Client: The target is the bacterial small ribosomal subunit protein bS18: MNKKSGRDSGLAMPKRRKSDPLVAAKIEFVDYKDVNLLRKFLSESGKILPARITGTSRTNQRMITKAIKRARAIGLLPFSGNS

The starting antibody Fv, numbered sequentially along each chain, is: VH: QVQLVQSGAEVKKPGSSVKVSCKASGGSISSLVISWVRQAPGQGLEWMGWIFPALGQANYAQKFQGRVIITADESSNTAYMELNSLKSEDTAVYYCAKIYYDSDTDSDDGWVLIFDIWGQGTMVTVSS VL: DIVLTQTPLSLPVSLGDQASISCRSSQSLVSSNGVNHLHWYLQKPGQSPKLLIYKGSTRASGVPDRFSGSGSGTDFTLKISRVEAEDLGVYFCSQDVEDYPITFGAGTKLELK

Modelled complex:
């Protein structure tokens, strides 16, 4: 992840909806073992947050969802709860 | 349970700015989606925007784009709404509210976004 | 933007009356999964709004069963079977349809005759 280059920093693009957080962080592949990254896409109750909230593109949303479901299946993340 | 407590009332002159705070307790603001909604005297509710601090994402209603800045400070567990270039029509009570998202599935479809917890409101008066 | 039109704007009642409040939308609020993106809030005098009904008909926690929501698509109704003093205030409908800004109706003031 390289955060120091490639930005149109200092310009607001009023017509853009929001930046895809994976694109902004230059992440092309989501590691299902990176629980710190994956937790940022979960609600308080552990539900996968919608792209409307996270700004994630449809393609990257599917990749995040797959990674989270894989992490849950092997015990790295909990399934959604009732809190 | 999450609670939201806002800063006190403010009186401002046209052309100035106001920054309203919204302190969360009972939960970390990093995992919350905090929205701002205003209500002019005797009028209805108007959504201004939200922030999701965990990803640094803020989304603004088009009417306020360019005048409003919504931020969060994790160390103080506080969200902020700053409204610039104030006009008399900006006189209103400003609320912060927590978004609750409900879905029957782990899919991106069918989410509803509702305001389940509200701050007490902050009166901002803009007058000469 | 999606416009929500509430009727009536003022609803005078006696305690114990049934009350009915309408919210009509400029376009359908039903998602492809059949979910109604229409919610109801109550703002009691001097208080912040509070969630009452979401997804058209689901009562929020702690809301008495005398409150019911119905409707689908563009036409929604909130009913109170027996109005109590604590029910007085302004009722707002709200929508959260994807790709549109969240909007509210103008409100219906439930007040004593």
């Amino acid at each position: 992840m390289n955060k120091k280059s490639g930005r149109d920093s200092g310009l607001a693009m009023p017509k853009r909806r929001k930046s895809d957080p994976l694109v902004a962080a230059k992440i092309e592949f989501v590691d299902y073992k990176d629980v710190n990254l994956l937790r940022k896409f979960l609600s308080e109750s552990g539900k996968i947050l919608p792209a409307r909230i996270t700004g994630t593109s449809r393609t990257n949303q599917r990749m995040i969802t797959k990674a989270i479901k894989r992490a849950r299946a092997i015990g790295l993340l909990p399934f959604s709860g009732n809190s | 349970q999450v609670q939201l407590v806002q800063s006190g009332a403010e009186v401002k002159k046209p052309g100035s700015s106001v920054k309203v705070s919204c302190k969360a307790s009972g939960g970390s603001i990093s995992s919350l989606v905090i929205s701002w909604v205003r209500q002019a005297p005797g009028q209805g509710l108007e959504w201004m925007g939200w922030i999701f601090p965990a990803l640094g994402q803020a989304n603004y209603a088009q009417k306020f784009q360019g005048r409003v800045i919504i931020t969060a400070d994790e160390s103080s567990n506080t969200a902020y709404m700053e409204l610039n270039s104030l006009k008399s029509e900006d006189t209103a009570v400003y609320y912060c509210a927590k978004i609750y998202y409900d879905s029957d599935t782990d899919s991106d479809d069918g989410w509803v976004l509702i305001f389940d917890i509200w701050g007490q409101g902050t009166m901002v008066t803009v007058s000469s | 933007d999606i416009v929500l039109t509430q009727t009536p704007l003022s609803l005078p009642v006696s305690l114990g009356d049934q009350a009915s409040i309408s919210c009509r939308s400029s376009q359908s609020l039903v998602s492809s999964n059949g979910v109604n993106h229409l919610h109801w809030y109550l703002q009691k005098p001097g208080q912040s709004p509070k969630l009452l009904i979401y997804k058209g008909s689901t009562r929020a926690s702690g809301v008495p069963d005398r409150f019911s929501g119905s409707g689908s698509g563009t036409d929604f109704t909130l009913k109170i079977s027996r109005v109590e003093a604590e029910d007085l205030g302004v009722y707002f409908c709200s929508q959260d349809v994807e790709d549109y800004p969240i909007t509210f109706g103008a409100g219906t003031k439930l007040e004593l005759k």

Consultant: All the structures and binding changes here are computed predictions, not measurements.

Client: Predict the consequence of heavy-chain L55T+S103W for target engagement.

Consultant: Probably weaker engagement. L55, in CDR-H2, nestles among target P21, K40, F41 and T54, while S103, in CDR-H3, only grazes target K47. The variant has no reliable predicted pose. Threonine may be too short and polar for that largely greasy patch, or tryptophan too bulky; the pair cannot be separated.

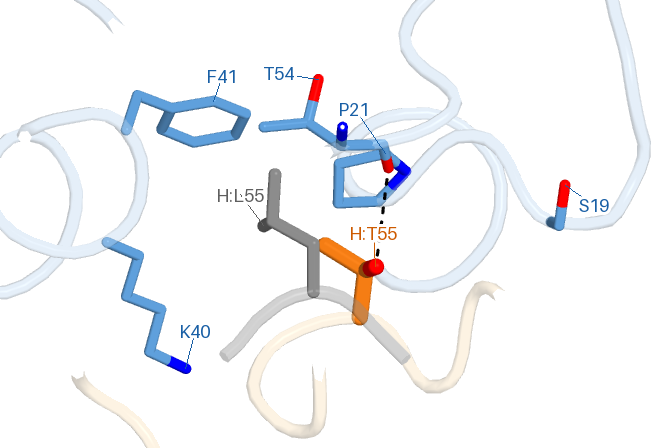
Heavy-chain L55T near target P21, K40, F41 and T54, with the old side chain gray, the new one orange and target residues blue. Each close-up shows one of several predicted models, with close polar atoms joined by dashes; the discussion ignores those that don't recur across predictions.

Client: Does heavy-chain Y101F weaken or strengthen the modelled grip on the target?

Consultant: Neither, the predicted grip is essentially unchanged. Y101, in CDR-H3, lies against target S43 and L49. Phenylalanine keeps L49 and trades S43 for P50 and I53, while light-chain Y100 loses its backbone hydrogen bond to target R52. The hydroxyl at 101 seems dispensable.

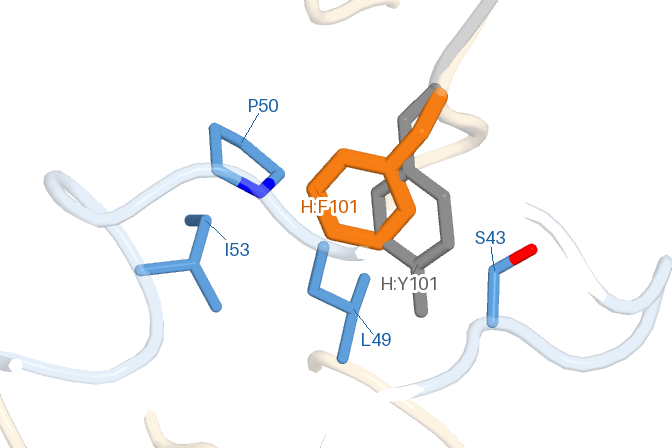
Heavy-chain Y101F with target S43, L49, P50 and I53.

Client: Relative to the working design, would heavy-chain W50D+K98N be expected to raise or lower binding?

Consultant: Lower it sharply, most likely. W50 rests against target R52 and I53, and K98 forms a salt bridge with target E44. No dependable pose emerges for the variant. Removing both a broad aromatic surface and a charge pair plausibly costs a lot, though each mutation's share is unknown.

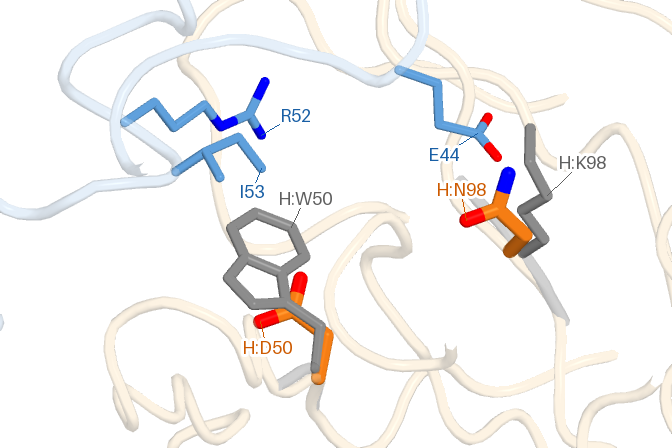
Heavy-chain W50D+K98N with target E44, R52 and I53.

Client: What is light-chain I102E predicted to do to engagement?

Consultant: Probably nothing much. I102, in CDR-L3, just brushes target R52. Glutamate could in principle pair with that arginine, but it makes no lasting target contact. Heavy-chain W50 and light-chain Y100 also lose touch with R52, and heavy-chain D106 with target I48, at no evident cost.

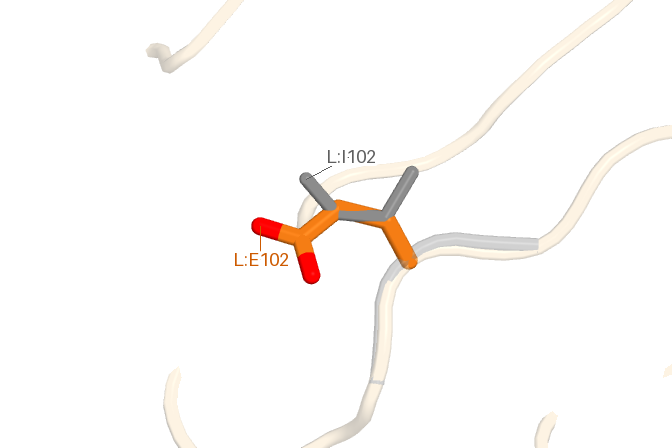
Light-chain I102E, with no target residue close enough to draw.

Client: Is heavy-chain L55A+D108H expected to loosen or tighten the grip?

Consultant: Loosen it, by prediction. Alanine removes most of the side chain that meets target P21 and F41, and histidine replaces an aspartate lying against target Q61. The pose is too uncertain to read new contacts from. Lost packing at 55 is a reasonable suspect, but D108H may contribute.

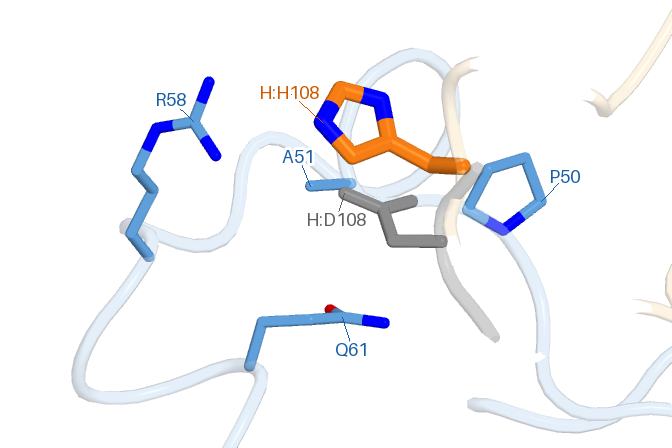
Heavy-chain D108H with target P50, A51, R58 and Q61.

Client: Would heavy-chain Y101R+D108H be expected to raise or lower binding?

Consultant: Lower it greatly, most likely, and the model finds no convincing pose. Arginine puts a charge where tyrosine meets nonpolar target L49. With the loss of D108, it also makes CDR-H3 less acidic against a target rich in lysine and arginine. Either effect could be responsible.

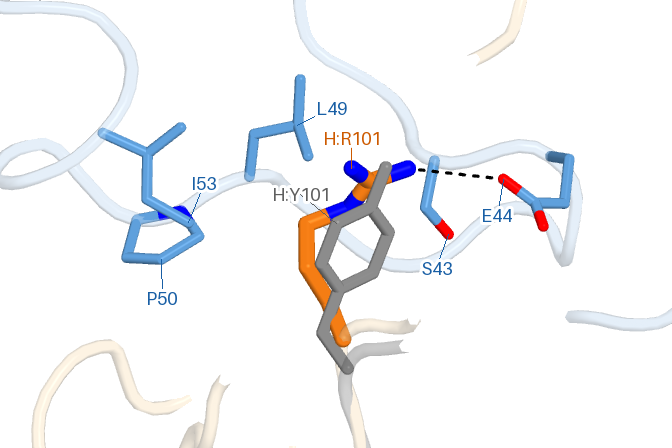
Heavy-chain Y101R with target S43, E44, L49, P50 and I53.

Client: Predict the consequence of heavy-chain F52E.

Consultant: Probably weaker engagement. F52, in CDR-H2, presses against target L49 and I53, and with glutamate there the pose becomes unreliable. I infer that these hydrophobic side chains need a nonpolar partner, since burying a carboxylate against them is costly.

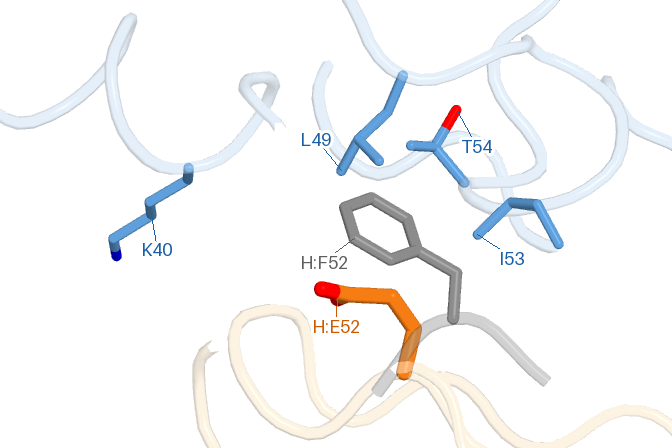
Heavy-chain F52E with target K40, L49, I53 and T54.

Client: Does heavy-chain F52Y+G56D weaken or strengthen the computed grip?

Consultant: Strengthens it, according to the prediction, and this becomes the working design. Tyrosine keeps the ring against target L49 and I53, adds contact with target K40 and hydrogen bonds to its backbone. Position 56 has no steady contact as either glycine or aspartate. The tyrosine is the visible explanation, although added negative charge near a basic target may help too.

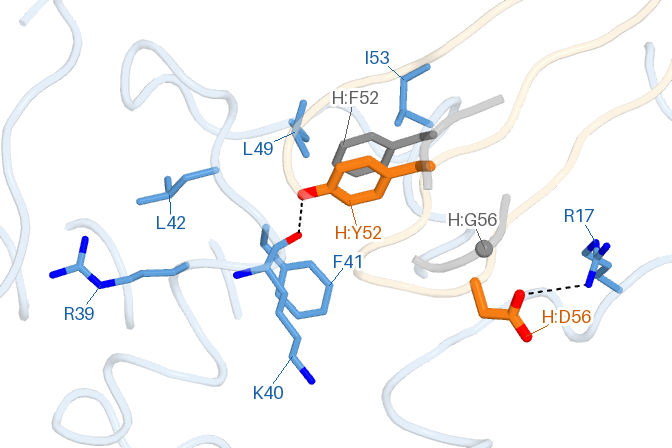
Heavy-chain F52Y+G56D with target R39, K40, F41, L49 and I53.

Client: Relative to this working design, would heavy-chain Y52L be expected to raise or lower binding?

Consultant: Lower it, most likely. Leucine still meets target L49 and I53 and picks up T54, but gives up K40 and the hydrogen bond. New contacts from heavy-chain S31 and L32 to target E44 do not compensate. Since D56 is still present, tyrosine appears to offer something that a smaller, purely greasy side chain cannot.

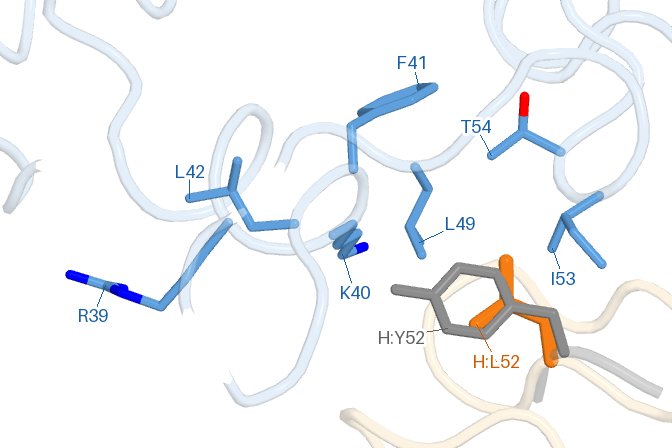
Heavy-chain Y52L with target K40, L49, I53 and T54.

Client: What is predicted for engagement with heavy-chain L55E?

Consultant: Probably much weaker engagement. Of leucine's partners, target P21, K40, F41 and T54, glutamate retains only P21. The pose shifts, and heavy-chain W50 and light-chain Y100 lose their contacts with target R52. Despite the nearby lysine, this patch seems to want hydrophobic bulk more than an opposite charge.

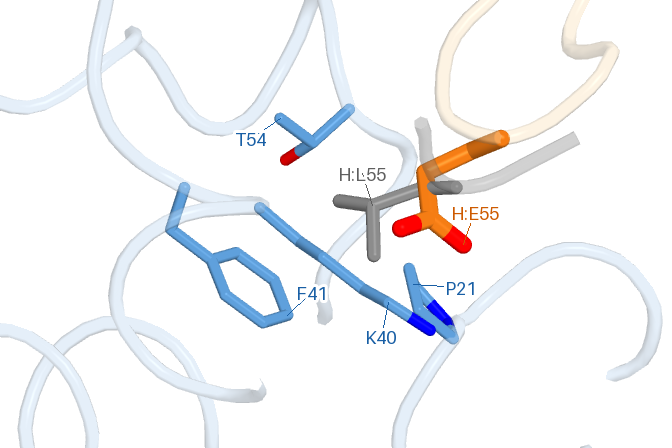
Heavy-chain L55E with target P21, K40, F41 and T54.

Client: Is the predicted grip weaker or stronger with heavy-chain Y101V?

Consultant: Stronger, as modelled, so V101 joins the working design. In the preceding design, tyrosine touches target S43, K47, I48, L49 and P50, hydrogen bonding to S43 and the I48 backbone. Valine keeps only L49 and P50, so the contacts do not explain the gain. Perhaps a compact side chain lets the loop settle more comfortably.

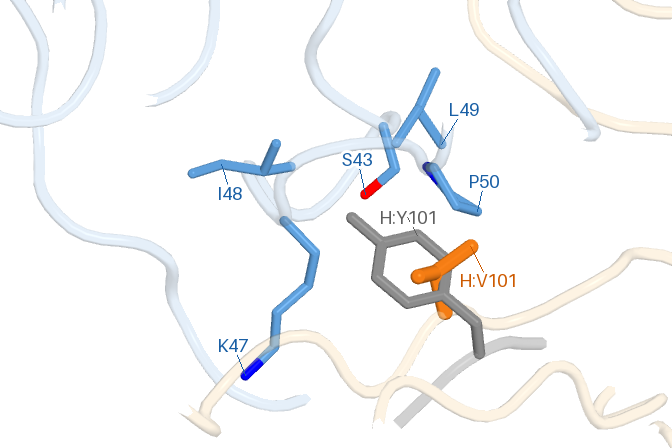
Heavy-chain Y101V with target S43, K47, I48, L49 and P50.

Client: Would heavy-chain N59F+W111Q be expected to raise or lower binding?

Consultant: Neither; predicted binding stays about the same, and the pair is not kept. N59 skims target K18, and phenylalanine finds no steady partner. W111, in CDR-H3, covers target I48 and P50. Glutamine keeps P50, hydrogen bonds to the I48 backbone and uses its own backbone to bond to target R52. The pose shifts: light-chain D96 gains a salt bridge to R52, while light-chain Y100 loses R52 and heavy-chain V101 loses target L49. Gains and losses may cancel.

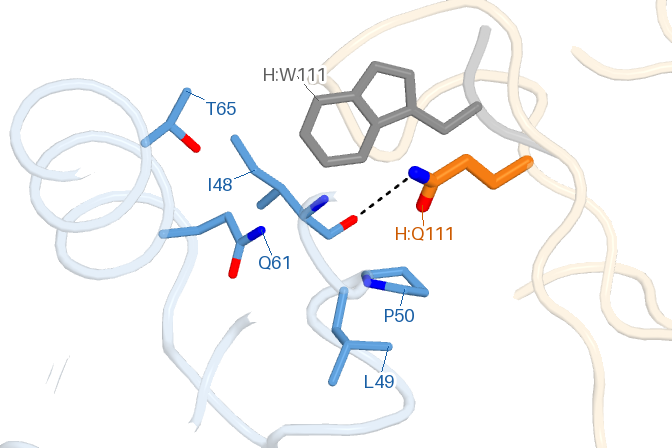
Heavy-chain W111Q with target I48, L49, P50, Q61 and T65.

Client: Predict the consequence of heavy-chain W111T.

Consultant: Probably stronger engagement, and the working design takes it on. Threonine gives up tryptophan's contacts with target I48 and P50, but its backbone hydrogen bonds to target R52. In the shifted pose, heavy-chain D108 meets I48 and hydrogen bonds to target Q61, and the heavy-chain D106 backbone bonds to target R72. Heavy-chain V101 loses P50, and light-chain Y100 loses R52. Removing the large ring may let the acidic part of CDR-H3 seat better.

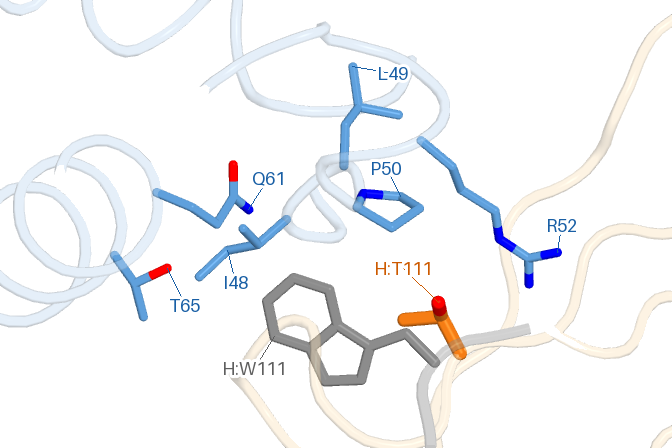
Heavy-chain W111T with target I48, P50, R52 and Q61.

Client: Does heavy-chain D106E weaken or strengthen the modelled grip?

Consultant: Neither, the computed grip hardly changes, so D106 stays. The backbone hydrogen bond from 106 moves from target R72 to K69, and heavy-chain T105 takes over R72. As the pose shifts, heavy-chain D108 trades target I48 for P50, which heavy-chain T111 also reaches. This basic surface seems to accept either acid.

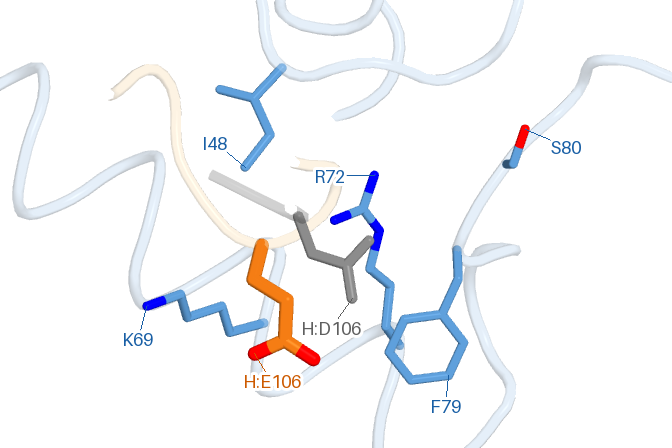
Heavy-chain D106E with target I48, K69, R72 and F79.

Client: Relative to the working design, would heavy-chain L55P be predicted to raise or lower binding?

Consultant: Lower it a great deal, most likely. Proline touches only target P21, abandoning K40, F41 and T54. The pose moves, and heavy-chain D106 and D108 lose their hydrogen bonds to target R72 and Q61. Fresh contacts with target T54 and P50 from other residues do not make up for it. Proline is nonpolar, but it probably lacks leucine's reach and may distort CDR-H2.

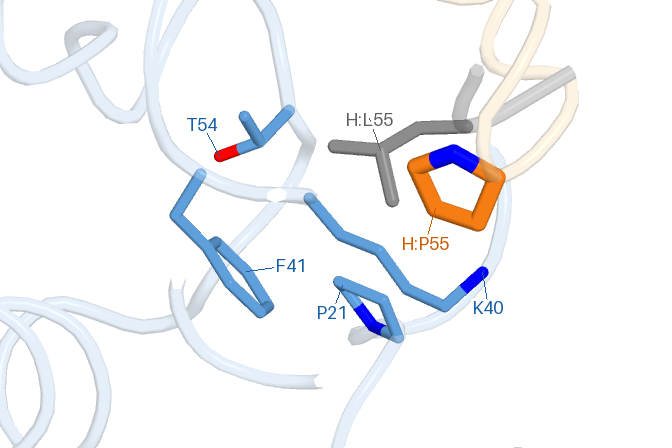
Heavy-chain L55P with target P21, K40, F41 and T54.

Client: What is the expected effect of heavy-chain S31N on engagement?

Consultant: Probably no real change, and it is not carried forward. Both serine and asparagine at this CDR-H1 position only graze target E44. Farther away, CDR-H3 exchanges its contacts with target I48, Q61 and R72 for ones with P50 and the A51 backbone, which suggests that loop has comparable alternative arrangements.

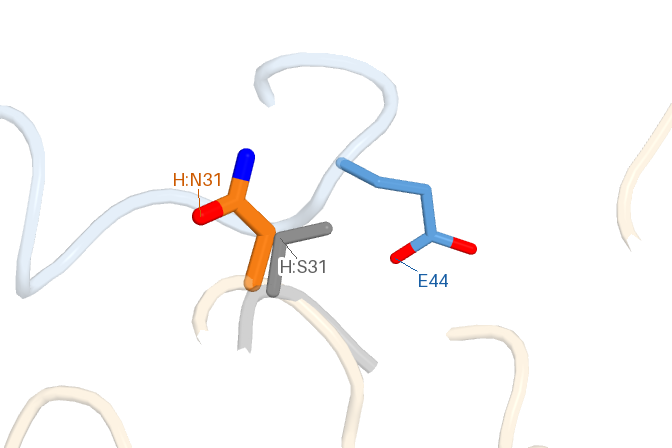
Heavy-chain S31N with target E44.

Client: Is heavy-chain T105D expected to loosen or tighten the grip?

Consultant: Neither, the predicted grip is about the same. T105 has no steady target contact, and aspartate comes only loosely near target I48, K69, R72 and F79, forming no salt bridge. The pose shifts, with heavy-chain T111 gaining target P50 while heavy-chain D106 and D108 lose R72, I48 and Q61. Merely placing an acid near basic residues appears insufficient.

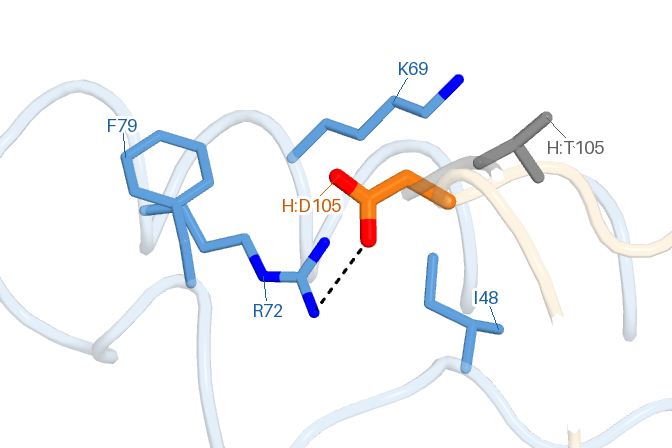
Heavy-chain T105D with target I48, K69, R72 and F79.

Client: Which design comes out best overall?

Consultant: The one carrying heavy-chain F52Y+G56D+Y101V+W111T, with the light chain unchanged. Its modelled interface is confident, and it is predicted to bind far better than the start. Its sequence is: VH: QVQLVQSGAEVKKPGSSVKVSCKASGGSISSLVISWVRQAPGQGLEWMGWIYPALDQANYAQKFQGRVIITADESSNTAYMELNSLKSEDTAVYYCAKIYVDSDTDSDDGTVLIFDIWGQGTMVTVSS VL: DIVLTQTPLSLPVSLGDQASISCRSSQSLVSSNGVNHLHWYLQKPGQSPKLLIYKGSTRASGVPDRFSGSGSGTDFTLKISRVEAEDLGVYFCSQDVEDYPITFGAGTKLELK

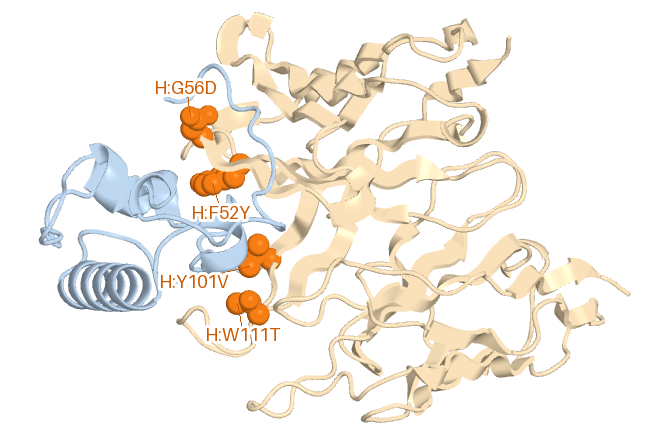
The whole final complex, with the target pale blue, the binder pale orange and side chains that differ from the start as orange spheres.

Client: What does this target want from a binder?

Consultant: The predictions favor a hydrophobic CDR-H2 anchor. Heavy-chain L55 fits among target P21, K40, F41 and T54, and heavy-chain Y52 covers target L49 and I53 while bonding to the K40 backbone. Heavy-chain V33, W50 and L113 add packing around I53.

In CDR-H3, they favor compact side chains, valine at 101 and threonine at 111, over the original aromatics, with D106 and D108 facing target R72 and Q61. Salt bridges link heavy-chain K98 to target E44 and light-chain D96 to target R52, though neither is tested alone.

The predictions argue against glutamate or leucine at heavy-chain 52, and glutamate or proline at 55. Shrinking L55, replacing W50 and K98, and introducing R101 or H108 also look risky, but only on evidence from paired mutations. The substitutions tried at loosely engaged positions, heavy-chain 31 and 105 and light-chain 102, bring no predicted gain.